Engineer: The target is acyl carrier protein from Brochothrix thermosphacta, and the binder is a nanobody, numbered sequentially along its chain.

Target sequence: MENEIKQIISDVSKVAMTEVHEDAELGNDLAIDSLDLLDVVTELEKKYQIDIPAEDMTDFITVKDIITAVQNTVKSNE

Starting binder: QVQLQESGGGLVQAGGSLRLSCAASRSLSDFILMNWYRQPPGMQRELVATIDVRGRIKYADSVKGRFTISRDRARNTVYLQMNSLKPEDTGVYYCNALSWDSSRGQFVLYWGQGTQVTVSS

Computed backbone of the complex, before any changes:
């Protein structure tokens, strides 16, 4: 799951997979903008068939924050 | 600084229709995503419909085919047309909007105060 999420971030945002580590800040380290983040979320929701709460998106600072939101939302749907 | 004002709620008989409005104090182009949520009595708030800045639309399975989300950019307003209403649709309906705060590098979420919808059998 974590590697799949990182791969989607890499593909959508056109950031090398080697730079997409958990502690990387989405804006400051990876230069990912708001439209890229929207597209990442859309692809993740499609892949895992989930709806990520908009409240969780306000906490998206690092790659880990996205991973955690997907994991929590998938767990809640089980 | 951003205000969302819902209107159009009320009491309606089953099978009836209502149109909710969410008027924004800013251009709709400033929002990445706008949602309608509802909170049924004694239950958790649930997503009803979403429209994003790219025009992509999603609906909850329970409302698909009965509800339609739309927007009027000239009036800075998002609508929820609710047809074939059921008692199960009763609840407080909220709109919210996700915006990007470039000075903080973060998303910010704004909520309306909600409008009551009551569907009698």
């Amino acid at each position: 799951m974590e590697n799949e999420i990182k791969q989607i971030i890499s593909d959508v945002s056109k950031v090398a997979m080697t730079e997409v580590h958990e502690d990387a800040e989405l804006g400051n380290d990876l230069a990912i903008d708001s439209l890229d983040l929207l597209d990442v979320v859309t692809e993740l929701e499609k892949k895992y068939q989930i709806d990520i709460p908009a409240e969780d998106m306000t906490d998206f600072i690092t790659v880990k924050d996205i991973i955690t939101a997907v994991q929590n939302t998938v767990k809640s749907n089980e | 600084q951003v205000q969302l004002q819902e209107s159009g709620g009320g009491l309606v008989q089953a099978g009836g229709s209502l149109r909710l409005s969410c008027a924004a104090s800013r251009s709709l182009s400033d929002f990445i995503l706008m949602n309608w949520y509802r909170q049924p009595p004694g239950m958790q708030r649930e997503l009803v419909a979403t429209i994003d800045v790219r025009g992509r639309i999603k609906y909850a399975d329970s409302v698909k085919g009965r509800f339609t989300i739309s927007r009027d950019r000239a009036r800075n307003t998002v609508y929820l047309q609710m047809n074939s209403l059921k008692p199960e649709d009763t609840g407080v309906y909220y709109c919210n909007a996700l915006s990007w705060d470039s000075s903080r590098g973060q998303f910010v979420l704004y909520w309306g105060q909600g409008t009551q919808v009551t569907v009698s059998s």

Where is the site?

Analyst: Mostly on target helices, from S34 to E45 and A54 to T58, plus loop residues D51 and I61. It mixes greasy and acidic side chains. All structures and effects here are computed, not measured. Each variant is compared with the template, the best design so far.

Engineer: How would the binder fare with L to G at position 98?

Analyst: Likely worse. This CDR3 leucine rests against target M57, and glycine has no side chain to replace it. Binder W100 and L109 find new contacts, but binder I32, L47 and F107 lose some, suggesting the leucine also steadies the fit.

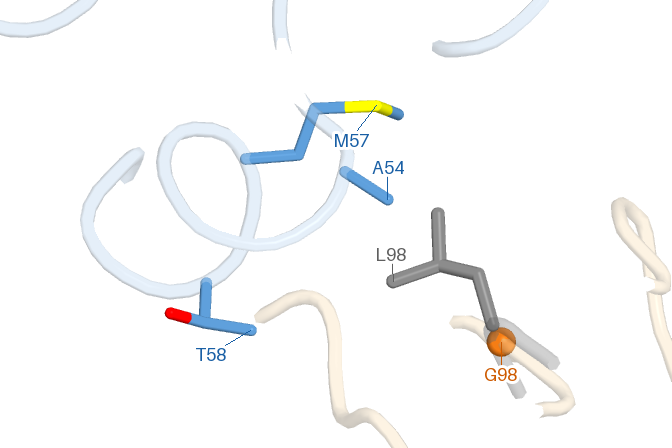
L to G at position 98 near target A54, M57 and T58, with the old side chain gray, the new orange and target residues blue. These views use one predicted model apiece and draw its polar contacts as dashes; the text goes by what most predictions agree on, which may be fewer bonds.

Engineer: Do N to Q at position 35, I to T at 57 and R to K at 104 make it stickier?

Analyst: Yes, likely stickier, and this becomes the template. Binder position 35, in CDR1, only grazes target A54 either way, and the other two make no lasting contact, so the contacts don't explain the gain.

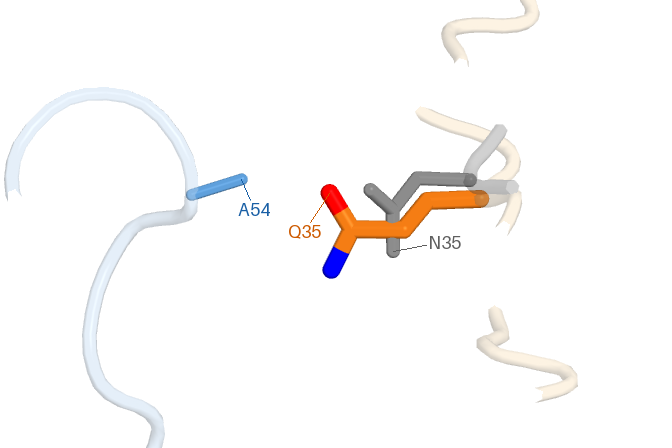
N to Q at position 35, beside target A54.

Engineer: Tell me whether D to K at position 52 is better or worse.

Analyst: Worse, by prediction. In CDR2, lysine keeps the aspartate's contact with target L38, hydrogen-bonds to target T42 and pairs with target E45. But binder R56 and K58 lose their salt bridges to target D39 and E45, respectively. Another positive charge may compete with its neighbors.

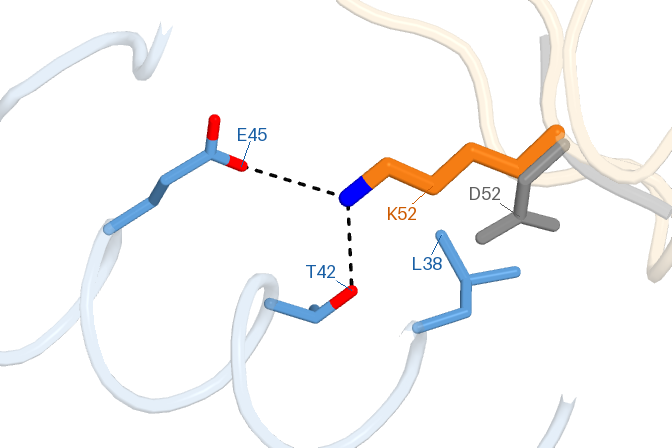
D to K at position 52, with target L38, T42 and E45.

Engineer: Does the variant with V to A at position 108 bind more tightly?

Analyst: No, predicted binding is essentially unchanged, so valine stays. Both side chains merely brush target T58 from CDR3, leaving little to lose.

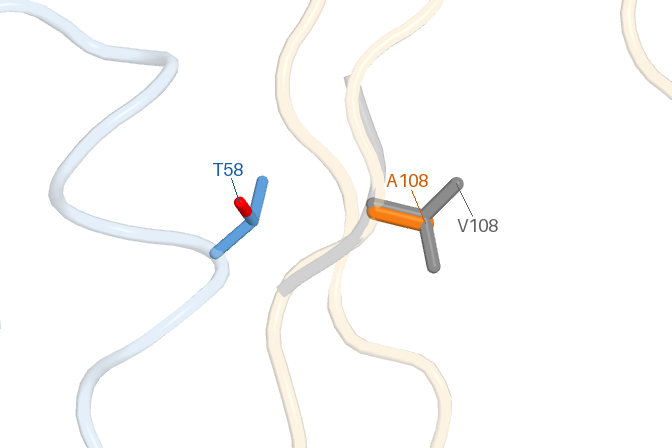
V to A at position 108, near target T58.

Engineer: How would V to I at position 53, S to T at 99 and S to E at 102 fare?

Analyst: Likely better, and all three enter the template. In CDR2, valine only skims target L35 and L38, whereas the larger isoleucine settles against L35. That greasy pairing may help, but it isn't isolated from the two CDR3 substitutions, which make no lasting contact.

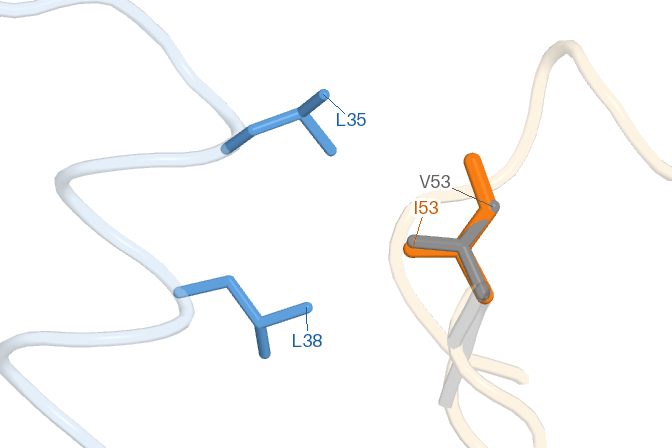
V to I at position 53, with target L35 and L38.

Engineer: Is F to S at position 107 likely to make it stickier?

Analyst: No, likely unchanged, so phenylalanine stays. Its ring, in CDR3, covers target S34, L37, M57 and T58, while serine keeps only T58. Binder R56 loses its packing against target T42, but binder R54 now leans on target L35 and L38, perhaps compensating.

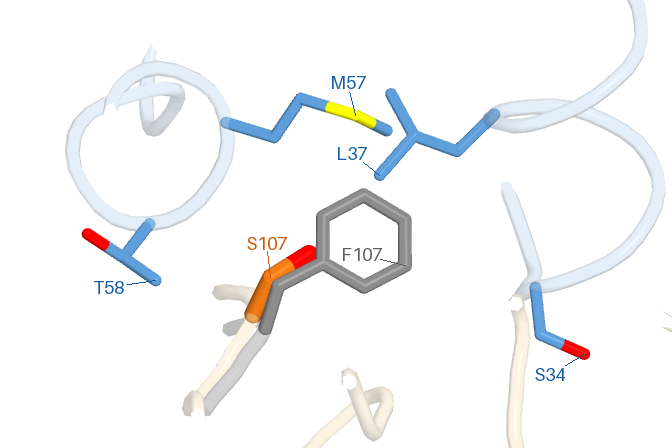
F to S at position 107, with target S34, L37, M57 and T58.

Engineer: Better or worse with R to P at position 54, F to H at 107 and L to P at 109?

Analyst: Predicted to be far worse, with no reliable binding arrangement. In the template, binder R54 pairs with target D39, and binder L109 lies against target A54 and E55. Prolines remove those side chains and may distort the loops, but no one substitution can be blamed.

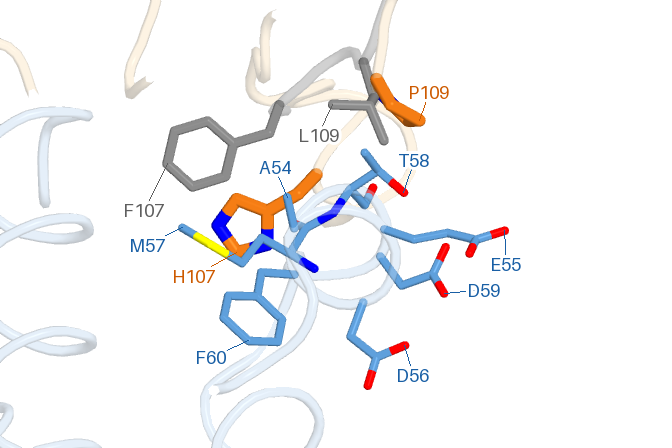
F to H at position 107 and L to P at 109, laid onto the earlier pose near target A54, E55, M57 and T58.

Engineer: Is binding tighter with D to Y at position 52, F to T at 107 and L to H at 109?

Analyst: No, it is predicted to be far weaker, and the binder's placement is uncertain. Adding bulk beside target L38 while making two greasy CDR3 residues more polar may be too much together.

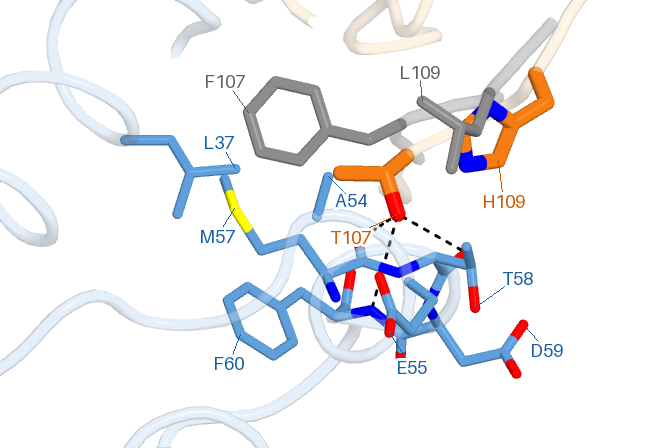
F to T at position 107 and L to H at 109, near target L37, A54, E55 and M57.

Engineer: Were the binder to carry L to I at position 28, how would it fare?

Analyst: Likely better, and it becomes the template. Neither side chain holds onto the target, so any effect is presumably indirect, perhaps through the shape of CDR1.

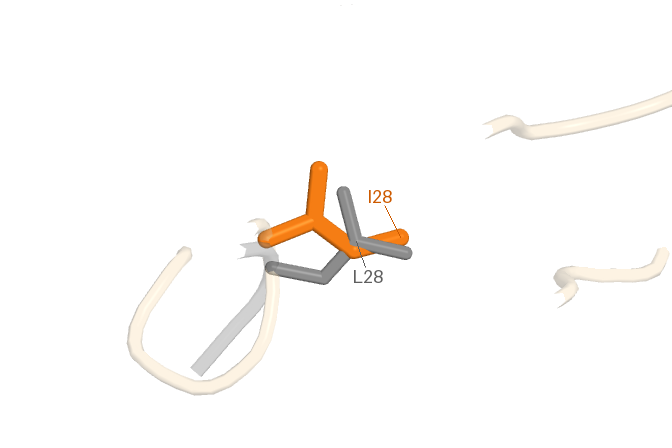
L to I at position 28, with no target residue close enough to draw.

Engineer: Does L to Y at position 98 make it stickier?

Analyst: No, likely much less sticky. The binder docks differently, with tyrosine against target T58 instead of M57. The ring may be too large for the leucine's space.

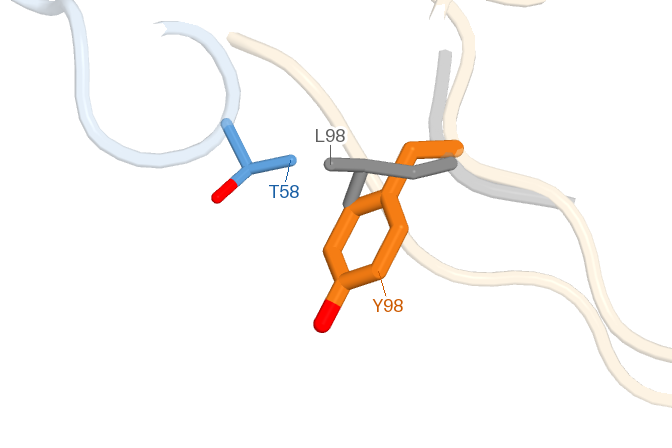
L to Y at position 98 near target T58, with the old binder laid onto the new pose.

Engineer: Tell me how F to N at position 107 compares.

Analyst: Far worse, by prediction. Asparagine hydrogen-bonds to target S34 but gives up target L37, M57 and T58. Binder W100 also loses target S34 and L37, and binder Q106 loses target I61. Since serine was tolerated on an earlier template, this wider loosening may matter more than the missing ring.

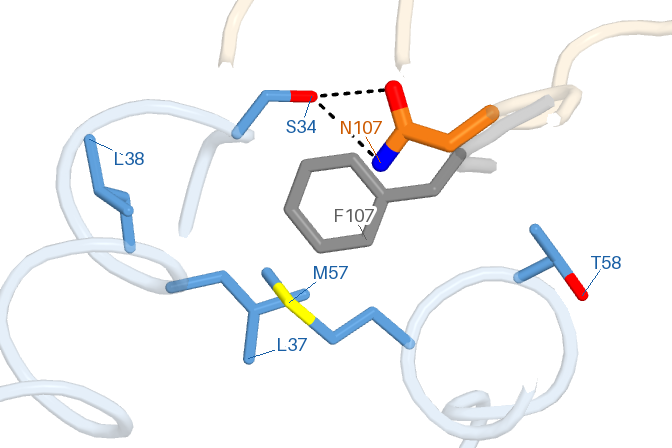
F to N at position 107, with target S34, L37, M57 and T58.

Engineer: Does it bind more tightly with L to I at position 33, F to S at 107 and L to F at 109?

Analyst: No, predicted binding is far weaker, with no dependable pose. Binder L33, in CDR1, only grazes target L38 and A54. Serine alone made little difference earlier, so the other substitutions, or the combination, may be responsible.

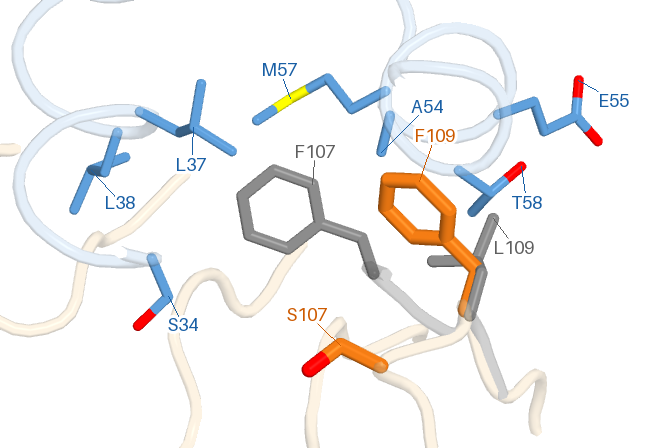
F to S at position 107 and L to F at 109, laid onto the earlier pose near target L37, A54, E55 and M57.

Engineer: How would F to Y at position 107 fare?

Analyst: Likely on par, so the template stands. Tyrosine keeps the ring's contacts, reaches target S34 and hydrogen-bonds to the backbone of target S34 and L38. Binder W100 loses target L37, which may offset that.

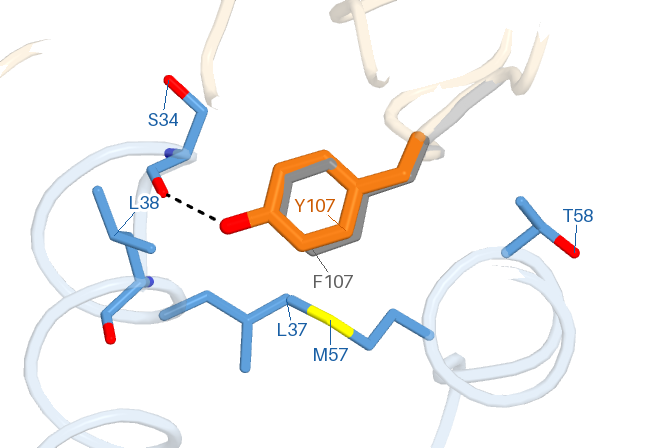
F to Y at position 107, with target S34, L37, L38, M57 and T58.

Engineer: Is it stickier with Q back to N at position 35?

Analyst: No, likely less sticky. This isolates one earlier substitution and favors keeping glutamine. Both amides only skim target A54, and binder F107 even gains contact with target S34, so the contacts don't show why.

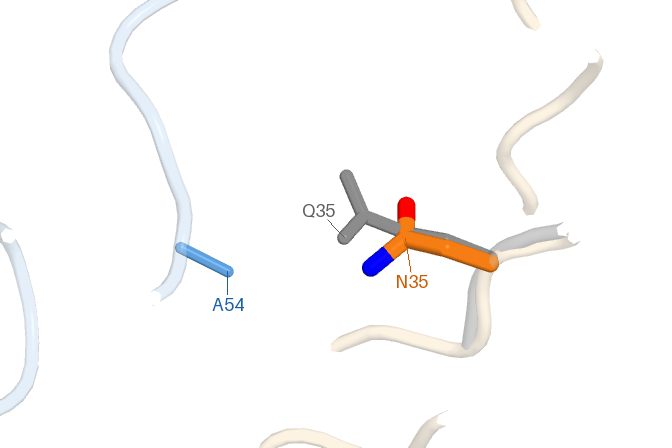
Q to N at position 35, beside target A54.

Engineer: Better or worse with D to F at position 52, L to W at 98 and Q to I at 106?

Analyst: Far worse in the prediction, with no trustworthy placement. Large rings replace residues that touch target L38 and M57, and the side chain against target I61 changes too. Crowding is plausible, though the cause isn't isolated.

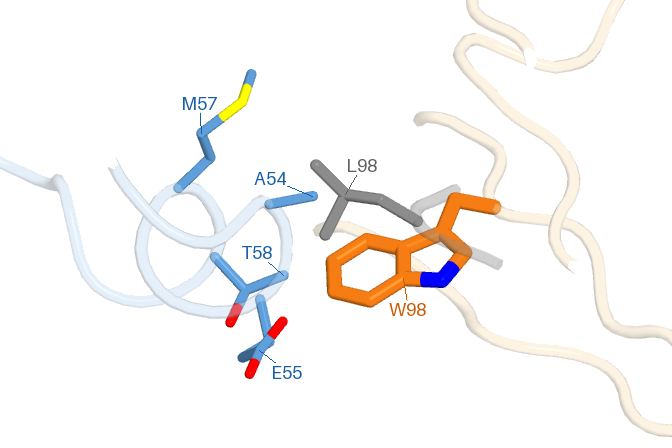
L to W at position 98, near target A54, E55, M57 and T58.

Engineer: Is binding tighter with I to V at position 32, D to V at 52 and L to V at 98?

Analyst: No, it is expected to be far weaker. Binder V32, in CDR1, still meets target L38, but binder V52 loses it, and binder V98 grazes target A54 instead of reaching M57. Binder R56 also lets go of target D39 and T42, perhaps because the nearby aspartate helped position it.

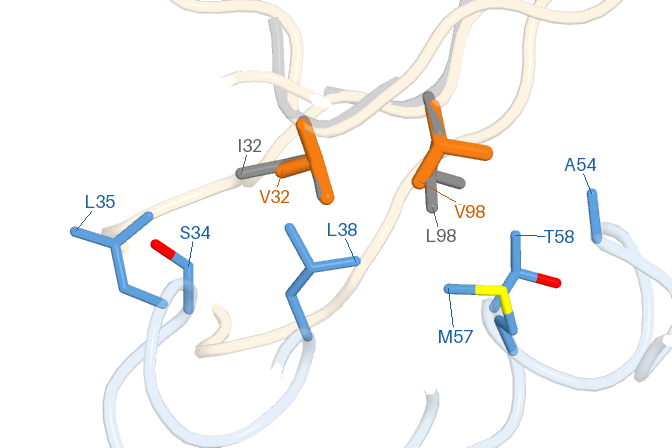
I to V at position 32 and L to V at 98, near target L38, A54 and M57.

Engineer: How would L to G at position 33, R to G at 54 and L to I at 98 fare?

Analyst: Likely far worse, with no credible docking. The glycines remove the arginine that pairs with target D39 and may loosen the loops, while isoleucine reshapes the side chain facing target M57. Their shares can't be separated.

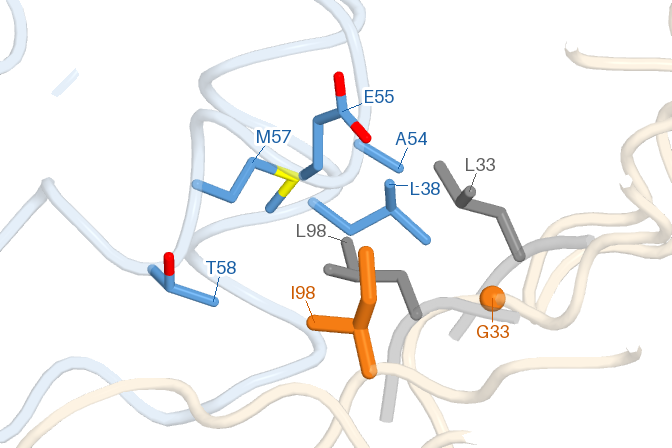
L to I at position 98 and L to G at 33, near target L38, A54 and M57.

Engineer: Do D to W at position 52, F to L at 107 and L to K at 109 make it stickier?

Analyst: No, likely far less sticky, and the pose is unresolved. Lysine might seem to suit target E55, but nothing shows that pairing, and tryptophan may crowd target L38.

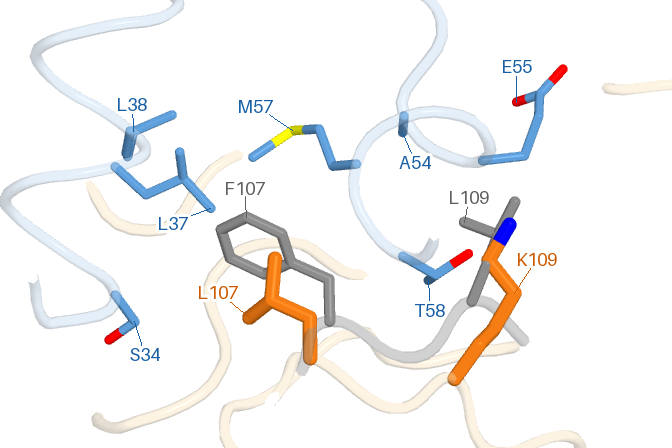
F to L at position 107 and L to K at 109, near target L37, A54, E55 and M57.

Engineer: Which design comes out best?

Analyst: The template carrying binder I28, Q35, I53, T57, T99, E102 and K104. It is predicted to bind far better than the start, with a confidently modelled interface.

Its sequence: QVQLQESGGGLVQAGGSLRLSCAASRSISDFILMQWYRQPPGMQRELVATIDIRGRTKYADSVKGRFTISRDRARNTVYLQMNSLKPEDTGVYYCNALTWDESKGQFVLYWGQGTQVTVSS

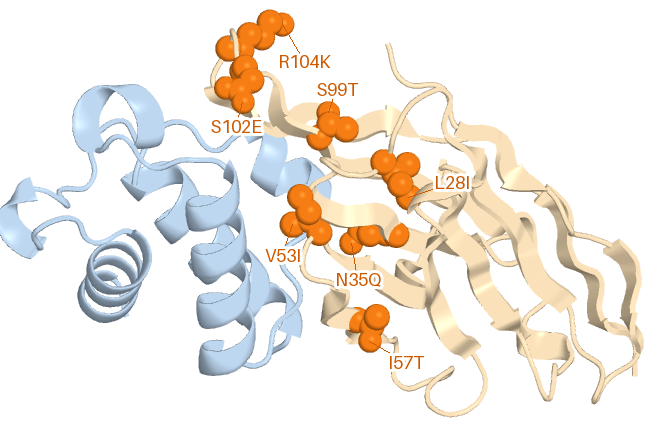
The whole final complex, with the target pale blue, the binder pale orange and side chains that differ from the start as orange spheres.

Engineer: What does this target want from a binder?

Analyst: The predictions favor positive charges facing its acids: binder R54 and R56 at target D39, and binder K58 at target E45 and D51. They favor greasy side chains alongside, with binder I32 on target L38, I53 on L35, L98 on M57, W100 on L37 and L109 on A54. Binder Q106 covers target I61.

Keep binder L98, since smaller and larger replacements both fare worse, and D52, since every variant replacing it loses ground, though only lysine is tested alone. Binder position 107 accepts phenylalanine, tyrosine or, on an earlier template, serine, but asparagine is disfavored. The gains come with modest changes at or beyond the interface's edge, including binder I28 and Q35. Avoid changing several contacting residues at once, or adding a hydrogen bond or salt bridge that displaces existing contacts.